# Reading a nanobody interface with an HPt domain-containing protein

The target is an HPt domain-containing protein from Flavobacteriaceae, and the sequence shown may be just one domain of it.

Target sequence: METPNLNYIKELSGGDLAFEQNILDVLKKEFPEEYSLFNKNFEKQDYNELANNVHKIKHKISILGFKKGLTLASKFEKDLKKGDTKLYKDFINILNKIHVYLVV

Starting nanobody (VHH) sequence: QWQLVESGGGLVQAGGSLRLSCTASGFTVSRRVMGWYRQTAGNEREWVAFIFVEGFTIYADSVKGRFTISRDNAKNTVYLQMNSLKPEDTAVYYCAAKERGRRDPSWGQGTPVTVSS

Predicted complex (target, then binder):
């Protein structure tokens, strides 16, 4: 089972701790806002906005080391454009893992 | 052997816009994390924006919502669209390429931007 990690970020940083911290700071600030907006858009059944929301979040999923999770997010984004929410529970599970990882 | 060449800097009024360009030779911009930094006199270069290999972008808080980094792979060029410019944006802007396993990025020579009030 995939879990969030910093392996990709550390590879890019090459030991540049400031670069690594800048990316982490952006993730910690933006992810909670994007997660909150996702929940609001889901409640409103605004599937076009929800797909745009997922598009932004999947970049953070990828940066945090999810490969299968990125594939799932991309399919969920496409499904949402058709009004299909089948992958919602699986997508939320990924968001919860990231939430715990970044907030704690 | 490889180069980054910035262009598009200049003098602009506060509230105005500029588009910076960074053309690479000797490597492919789509295969690297590319970015922009800026530097004022007497200070260290500060991060402005990055574009990742997958196409994602991230921005420093001070420019988010006003600046957009983008990439044209056919021209091997990275852009920084700067809107709603403020005098505080006055700096020399540097294009950067992050190289795996290296702390320091590869730099261009910089392009000066002056935003007048």
């Amino acid at each position: 089972m995939e879990t969030p990690n910093l392996n990709y970020i550390k590879e890019l940083s090459g030991g540049d701790l400031a670069f690594e911290q800048n990316i982490l700071d952006v993730l910690k600030k933006e992810f909670p806002e994007e997660y909150s907006l996702f929940n609001k858009n889901f409640e409103k059944q605004d599937y076009n906005e929800l797909a745009n929301n997922v598009h932004k979040i999947k970049h953070k999923i990828s940066i945090l080391g999810f490969k299968k999770g990125l594939t799932l997010a991309s399919k969920f984004e496409k499904d949402l454009k058709k009004g299909d929410t089948k992958l919602y529970k699986d997508f939320i599970n990924i968001l919860n893992k990231i939430h715990v990882y970044l907030v704690v | 052997q490889w180069q980054l060449v910035e262009s598009g800097g200049g003098l602009v009024q506060a509230g105005g816009s500029l588009r910076l360009s960074c053309t690479a030779s000797g490597f492919t911009v789509s295969r690297r994390v590319m970015g922009w930094y800026r530097q004022t006199a007497g200070n260290e270069r500060e991060w402005v924006a990055f574009i990742f290999v997958e196409g994602f972008t991230i921005y420093a808080d001070s420019v988010k919502g006003r600046f957009t980094i983008s990439r044209d792979n056919a021209k091997n060029t990275v852009y920084l669209q700067m809107n709603s410019l403020k005098p505080e944006d006055t700096a020399v802007y540097y294009c950067a390429a992050k190289e795996r396993g290296r702390r320091d990025p590869s730099w261009g020579q910089g392009t000066p931007v002056t935003v007048s009030s």

Numbering runs sequentially along each chain and does not follow an antibody scheme.

The site is mostly helical. The target offers hydrophobic surface at Y8, L12, F19, I23, V26 and I63, along with polar and charged residues such as E11, N22, K29, E30, H59 and K60. Just after S13, a loop contributes G14, G15 and D16. The nanobody meets this site with its three variable loops, CDR1, CDR2 and CDR3, and part of its framework.

Every structure and outcome here comes from computational prediction, with nothing measured at the bench. Each variant is built from and compared with the current lead, meaning the best design so far, which is initially the starting sequence.

## 1. F52L and F56Y

With F52L and F56Y, both in CDR2, predicted affinity stays about the same. Binder F52 rests against target Y8, L12, I23 and I63, whereas the smaller leucine reaches only L12 and I63. Tyrosine at 56 preserves the contacts with target H59 and I63 and adds hydrogen bonds to E30 and K60. A gain may offset a loss, or both changes may matter little. Neither is kept.

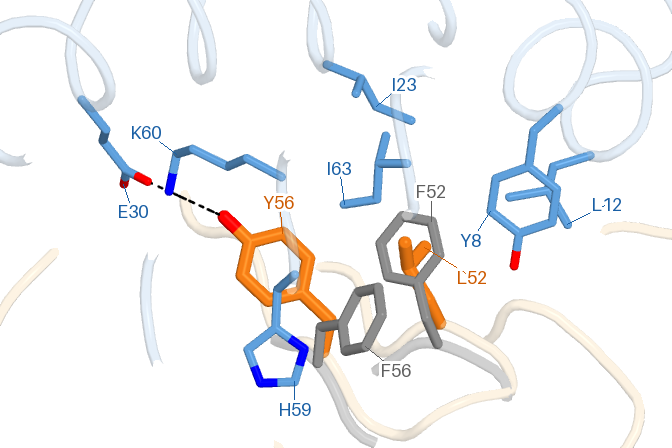
F52L and F56Y, with old side chains in gray, new ones in orange, and target Y8, L12, I23, E30, H59, K60 and I63 in blue. In every panel, a dashed line is a polar contact in that particular model; only those that persist from model to model count as bonds in the text.

## 2. F56P and R103Q

The variant carrying F56P and R103Q ranks far lower and is set aside. In the current lead, F56 lies against target H59 and I63, while R103 in CDR3 touches target D16. The variant cannot be placed reliably, so its contacts are unknown. Proline removes the aromatic ring and constrains the backbone, and glutamine removes a positive charge near an acidic residue. Either could be responsible.

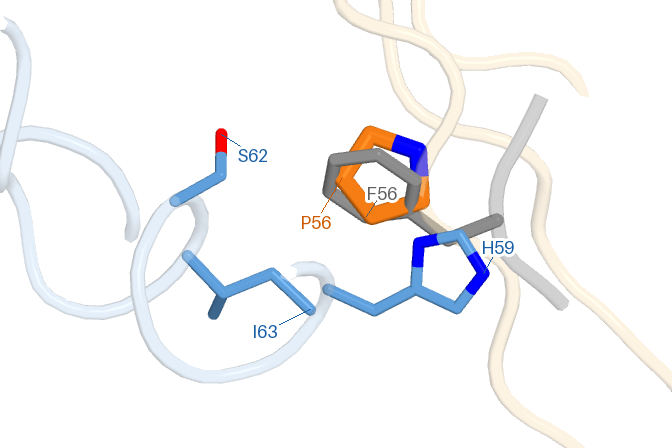
F56P beside target H59, S62 and I63.

## 3. F56V and K98R

F56V with K98R leaves the modelled interaction essentially unchanged. Valine still touches target H59 and I63, suggesting that position 56 can do without a ring. In CDR3, arginine retains the lysine's salt bridge to target D16 and contact with F19, while also packing against D16 and hydrogen bonding to the S13 backbone. The extra contacts bring no clear advance, and the current lead stands.

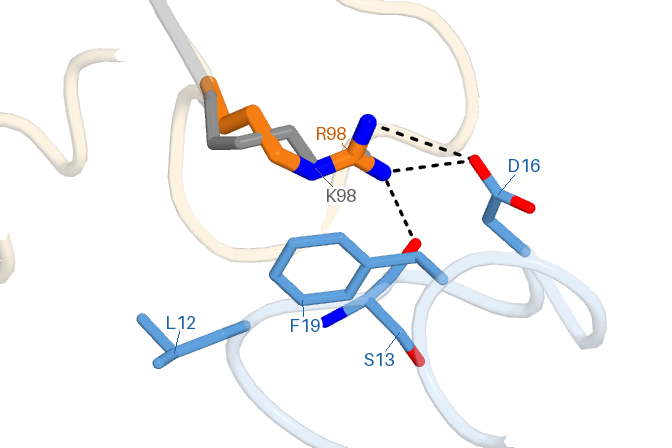
K98R with target L12, S13, D16 and F19.

## 4. F52M and R103N

When F52M is paired with R103N, predicted affinity falls sharply, and both are dropped. No trustworthy arrangement of the complex emerges. Methionine is hydrophobic but flexible, and may substitute poorly for a rigid ring among target Y8, L12, I23 and I63. Asparagine also removes the charge beside target D16, so the cause remains open.

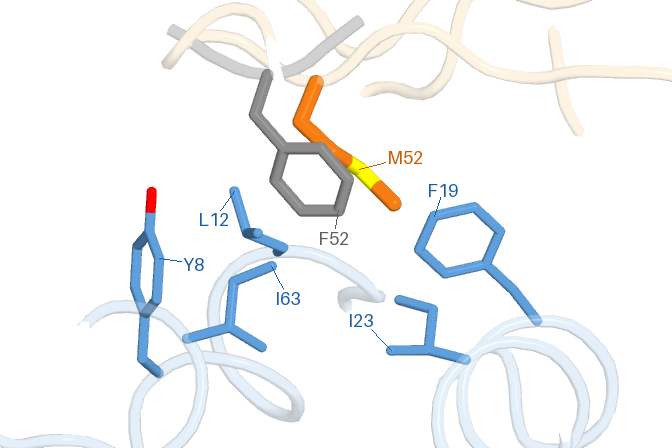
F52M amid target Y8, L12, F19, I23 and I63.

## 5. F50H and G101D

Together, F50H and G101D are expected neither to help nor to hurt. Histidine keeps position 50 against target F19, plausibly because it too has a flat ring. Binder G101 only grazes target E11 and G14, and aspartate finds no lasting partner. Elsewhere, binder K98 gains contact with target S13, including a hydrogen bond to its backbone, while binder I58 loses target V26. The changes are not carried forward.

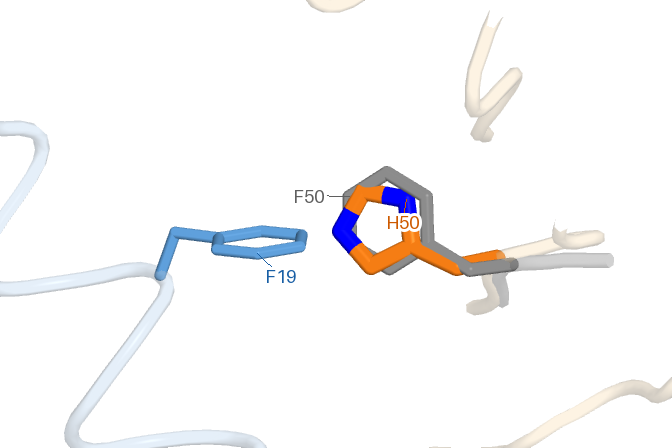
F50H next to target F19.

## 6. F52T and R102H

F52T and R102H make the modelled interaction much weaker, leaving the current lead in place. The new geometry is too uncertain to read. Binder R102 merely brushes target S13 and G14, whereas F52 sits among several hydrophobic target side chains. Trading that ring for small, polar threonine is the likelier cause, although this pair cannot prove it.

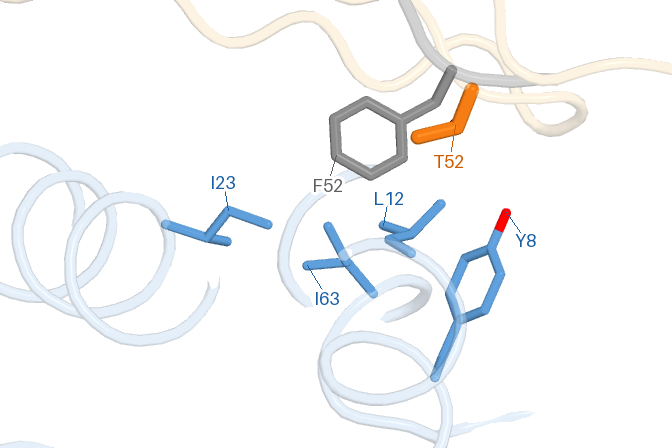
F52T with target Y8, L12, I23 and I63.

## 7. F52Y and K98I

Combining F52Y with K98I is expected to hurt badly, and neither is retained. Tyrosine brings a hydroxyl to a largely nonpolar patch, and isoleucine cannot reproduce the salt bridge from binder K98 to target D16. Both explanations are inferences from the current lead, since the variant has no dependable binding position.

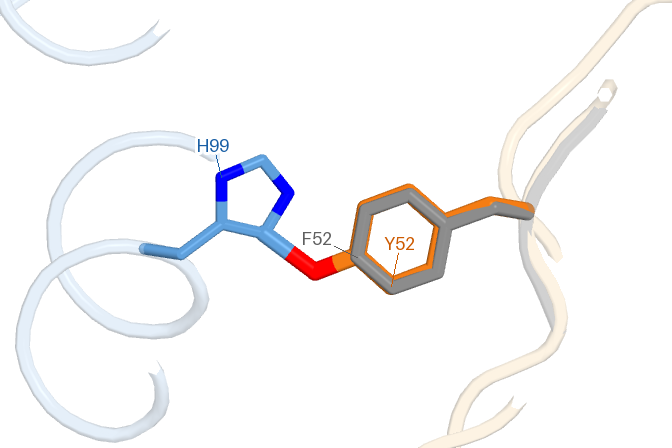
F52Y and target H99, with the old binder superimposed on the new pose.

## 8. F52D and K98V

F52D plus K98V ranks far below the current lead and is discarded. Its contacts cannot be assigned with confidence. Burying aspartate against target L12, I23 and I63 would mean stripping water from a charge, which is usually costly. Valine at 98 would also leave target D16 without its lysine partner.

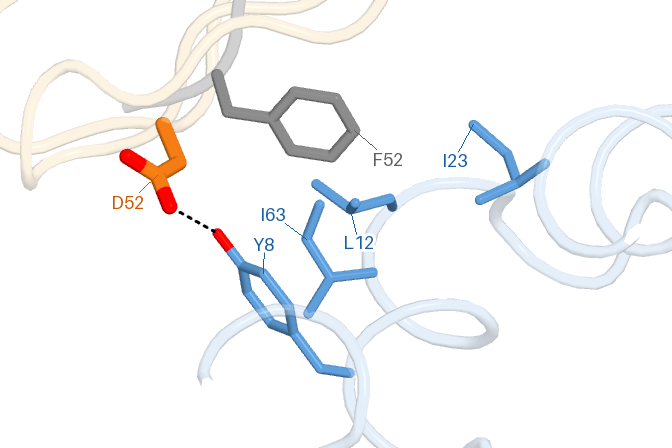
F52D shown with target Y8, L12, I23 and I63.

## 9. F56T and G101Q

With F56T and G101Q, predicted affinity falls steeply, so the current lead stays. No reliable complex is available to explain why. Threonine resembles the valine tolerated in variant 3 but swaps a methyl for a hydroxyl, which may suit target H59 and I63 less well. Losing the flexible glycine near target E11 and G14 could contribute, although variant 5 tolerates aspartate there.

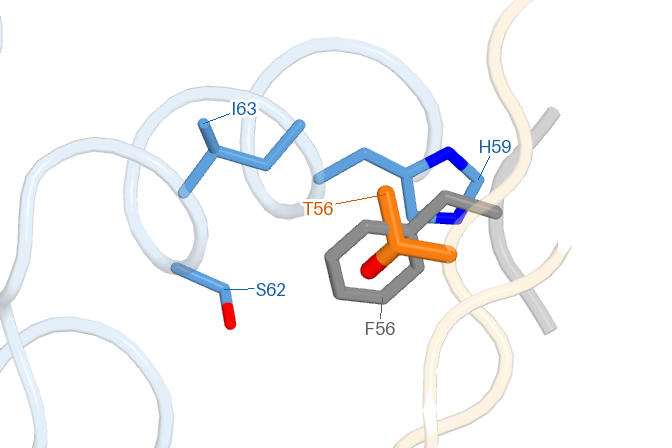
F56T near target H59, S62 and I63.

## 10. F50V and F56Q

After F50V and F56Q, the modelled interaction gets far weaker, and the pair is left behind. Two CDR2 rings disappear at once, one facing target F19 and the other target H59 and I63. The variant's placement is uncertain, but valine may be too short for the first role, or glutamine too polar for the second.

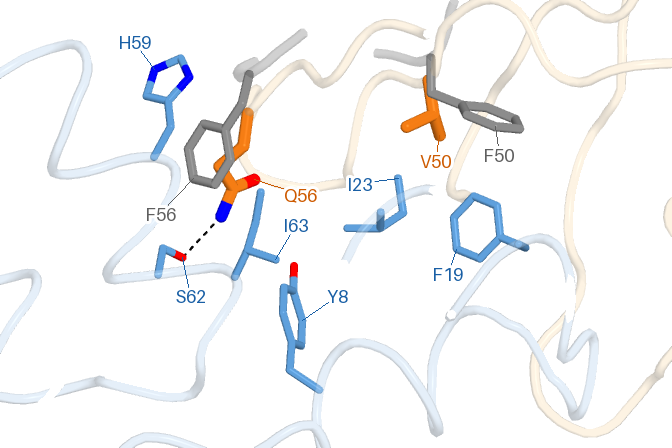
F50V and F56Q with target Y8, F19, I23, H59, S62 and I63.

## 11. R32V and V53P

R32V with V53P ranks higher and becomes the current lead. Position 32 in CDR1 has no persistent target contact as either arginine or valine. Binder V53 has none either, but proline there settles against target L12, and binder K98 gains contact with target S13.

Proline may hold CDR2 in a useful shape as well as adding nonpolar contact, while R32V could act indirectly through CDR1. Their contributions cannot be separated, and both are carried forward.

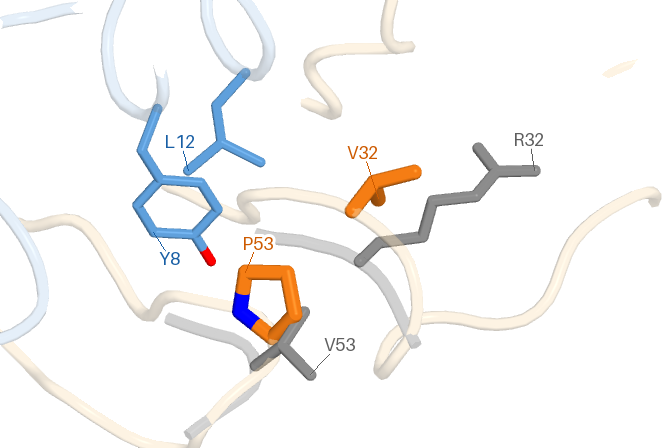
R32V and V53P with target Y8 and L12.

## 12. F50P and R103Y

F50P and R103Y are expected to hurt substantially and are not adopted. Proline still touches target F19. Tyrosine keeps the backbone hydrogen bond between position 103 and target G14, and adds contact with G15 and D16.

Elsewhere, binder V33 loses target F19, and binder D61 loses its salt bridge to target K29. In exchange, binder F56 reaches target K60, and binder G101 forms a backbone hydrogen bond with target E11. These mixed shifts do not readily explain so large a fall.

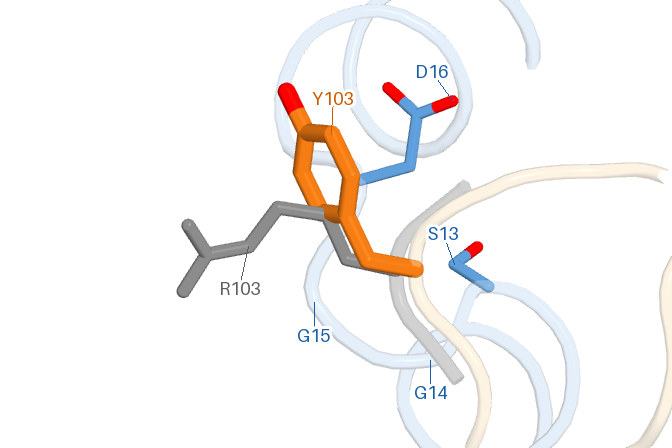
R103Y alongside target S13, G14, G15 and D16.

## 13. Y59L and K98R

With Y59L and K98R, predicted affinity rises, and both changes join R32V and V53P in the current lead. Position 59 only skims target V26, before and after. Arginine at 98 maintains the salt bridge to target D16 and the packing against D16 and F19, but gives up S13.

The contacts offer no clear reason for the gain. K98R also appears in the neutral variant 3, with a different partner and background, so it cannot take the credit alone.

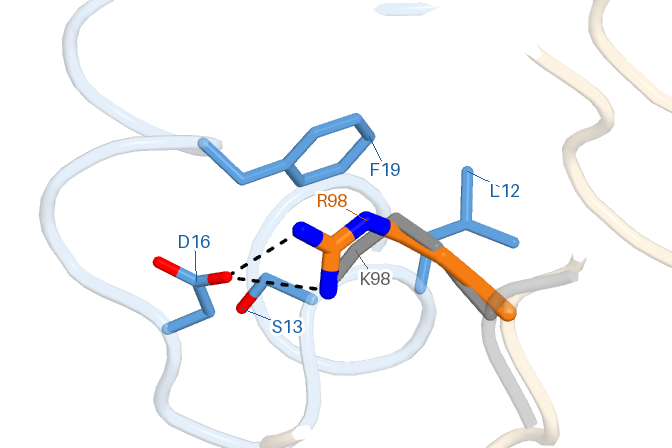
K98R beside target L12, S13, D16 and F19.

## 14. P53Q and F56M

P53Q and F56M rank about level with the current lead, which is retained. Glutamine, like proline in this background, makes only glancing contact with target Y8 and L12, so proline appears replaceable. Methionine takes over the packing against target H59 and I63, consistent with a need for nonpolar surface more than a particular shape. Target E11 also gains a contact from binder R100 and a backbone hydrogen bond from binder G101.

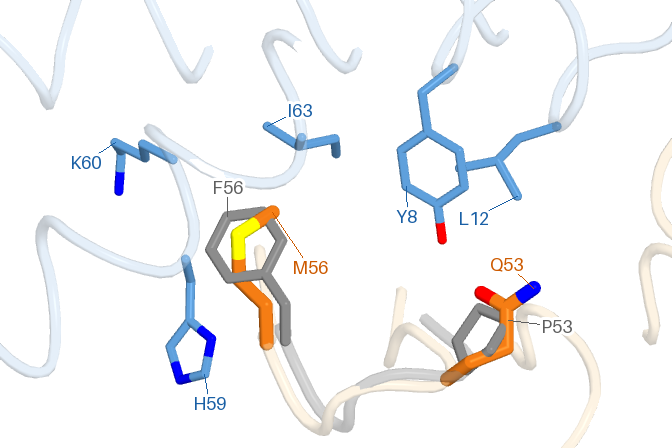
P53Q and F56M with target Y8, L12, H59, K60 and I63.

## 15. F52K and R98A

F52K with R98A greatly weakens the modelled interaction, and neither is kept. Lysine introduces a charge where phenylalanine meets target L12, I23 and I63. Alanine can neither pair with target D16 nor offer much surface to F19. Either could be costly, but the variant's position is too doubtful to tell.

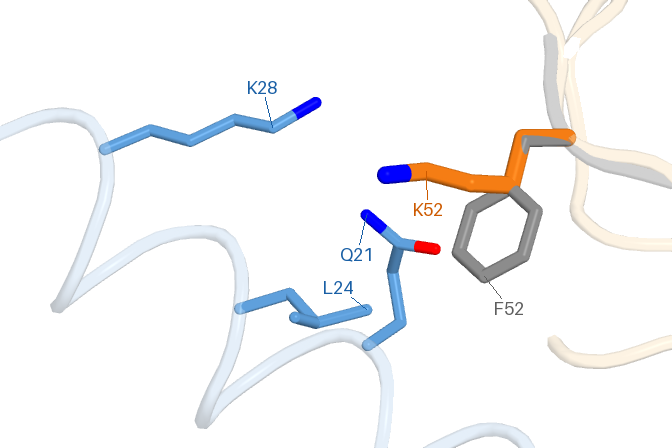
F52K and target Q21, L24 and K28, with the old binder overlaid on the new pose.

## 16. E99R and R103K

E99R and R103K leave predicted affinity roughly where it is, and the current lead is unchanged. Position 99 has no stable target contact with either charge, which may explain why the reversal is tolerated. Lysine at 103 preserves arginine's positive charge, its backbone hydrogen bond to target G14 and its packing against G15 and D16.

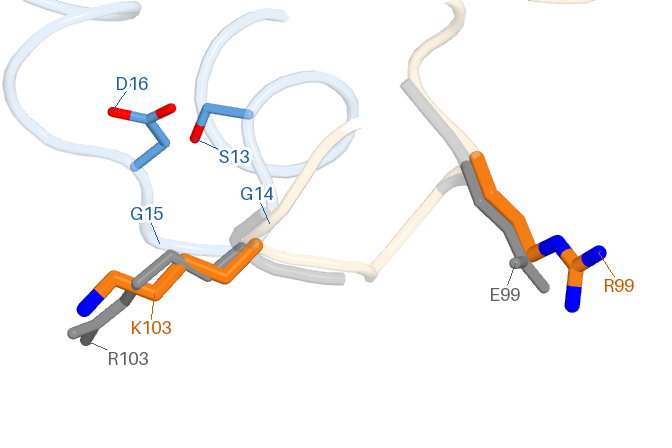
E99R and R103K with target S13, G14, G15 and D16.

## 17. F52V and F56Y

The F52V and F56Y variant ranks much lower and is not taken forward. Valine holds on to target L12 but loses I23 and I63, while tyrosine keeps target H59 and also loses I63. Variant 1 tolerates the same tyrosine alongside leucine at 52. Although the backgrounds differ, the comparison suggests that valine is too short to span this patch.

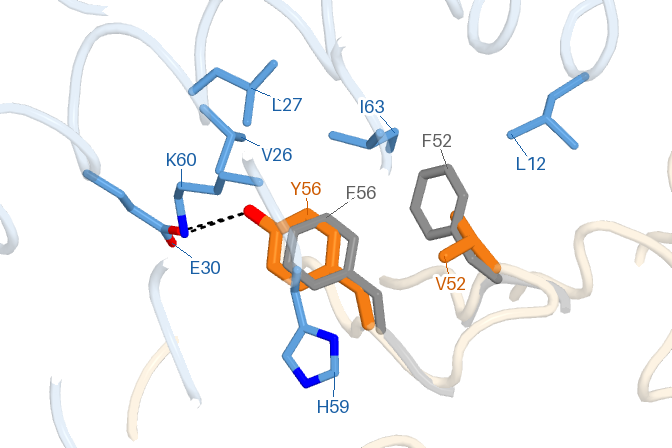
F52V and F56Y with target L12, V26, L27, E30, H59, K60 and I63.

## What this target wants from a binder

The best design overall is variant 13, carrying R32V, V53P, Y59L and K98R. It ranks far higher than the start, and its interface is predicted with moderate confidence.

Final sequence: QWQLVESGGGLVQAGGSLRLSCTASGFTVSRVVMGWYRQTAGNEREWVAFIFPEGFTILADSVKGRFTISRDNAKNTVYLQMNSLKPEDTAVYYCAARERGRRDPSWGQGTPVTVSS

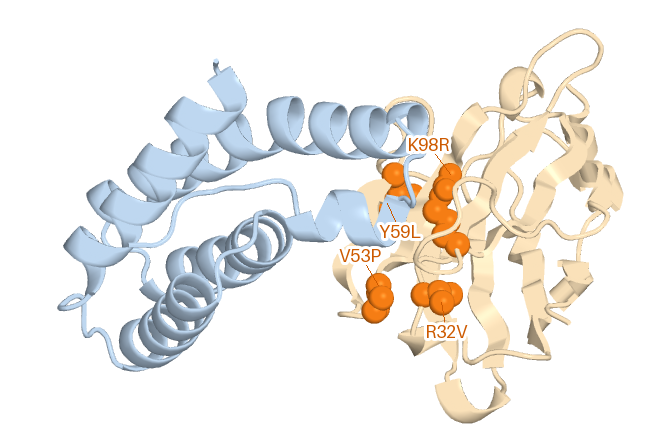
The final complex, with the target in pale blue, the binder in pale orange and side chains that differ from the start as orange spheres.

The predictions favor a hydrophobic center built on CDR2. At binder position 52, facing target L12, I23 and I63, they favor phenylalanine, with leucine the only replacement seen in a tolerated pair. Position 50 appears to need a flat ring, phenylalanine or histidine, against target F19. Position 56 is more permissive, accepting phenylalanine, tyrosine, valine or methionine against target H59 and I63.

In CDR3, they favor lysine or arginine at 98 and 103, near target D16. This reading is tentative, because every loss of either charge accompanies a change to a CDR2 ring.

Around that center, binder V33, W47 and I58 add nonpolar contact, and binder E54 hydrogen bonds to target Y8. Binder K64 and R100 form salt bridges with target E30 and E11, respectively. These positions are never varied, so their importance is untested.

The predictions argue against small or polar residues at 52, proline or valine at 50, and proline, threonine or glutamine at 56, with the caution that all are judged in pairs. They favor keeping the hydrophobic center and nearby positive charges intact while adjusting peripheral positions such as 32, 53 and 59.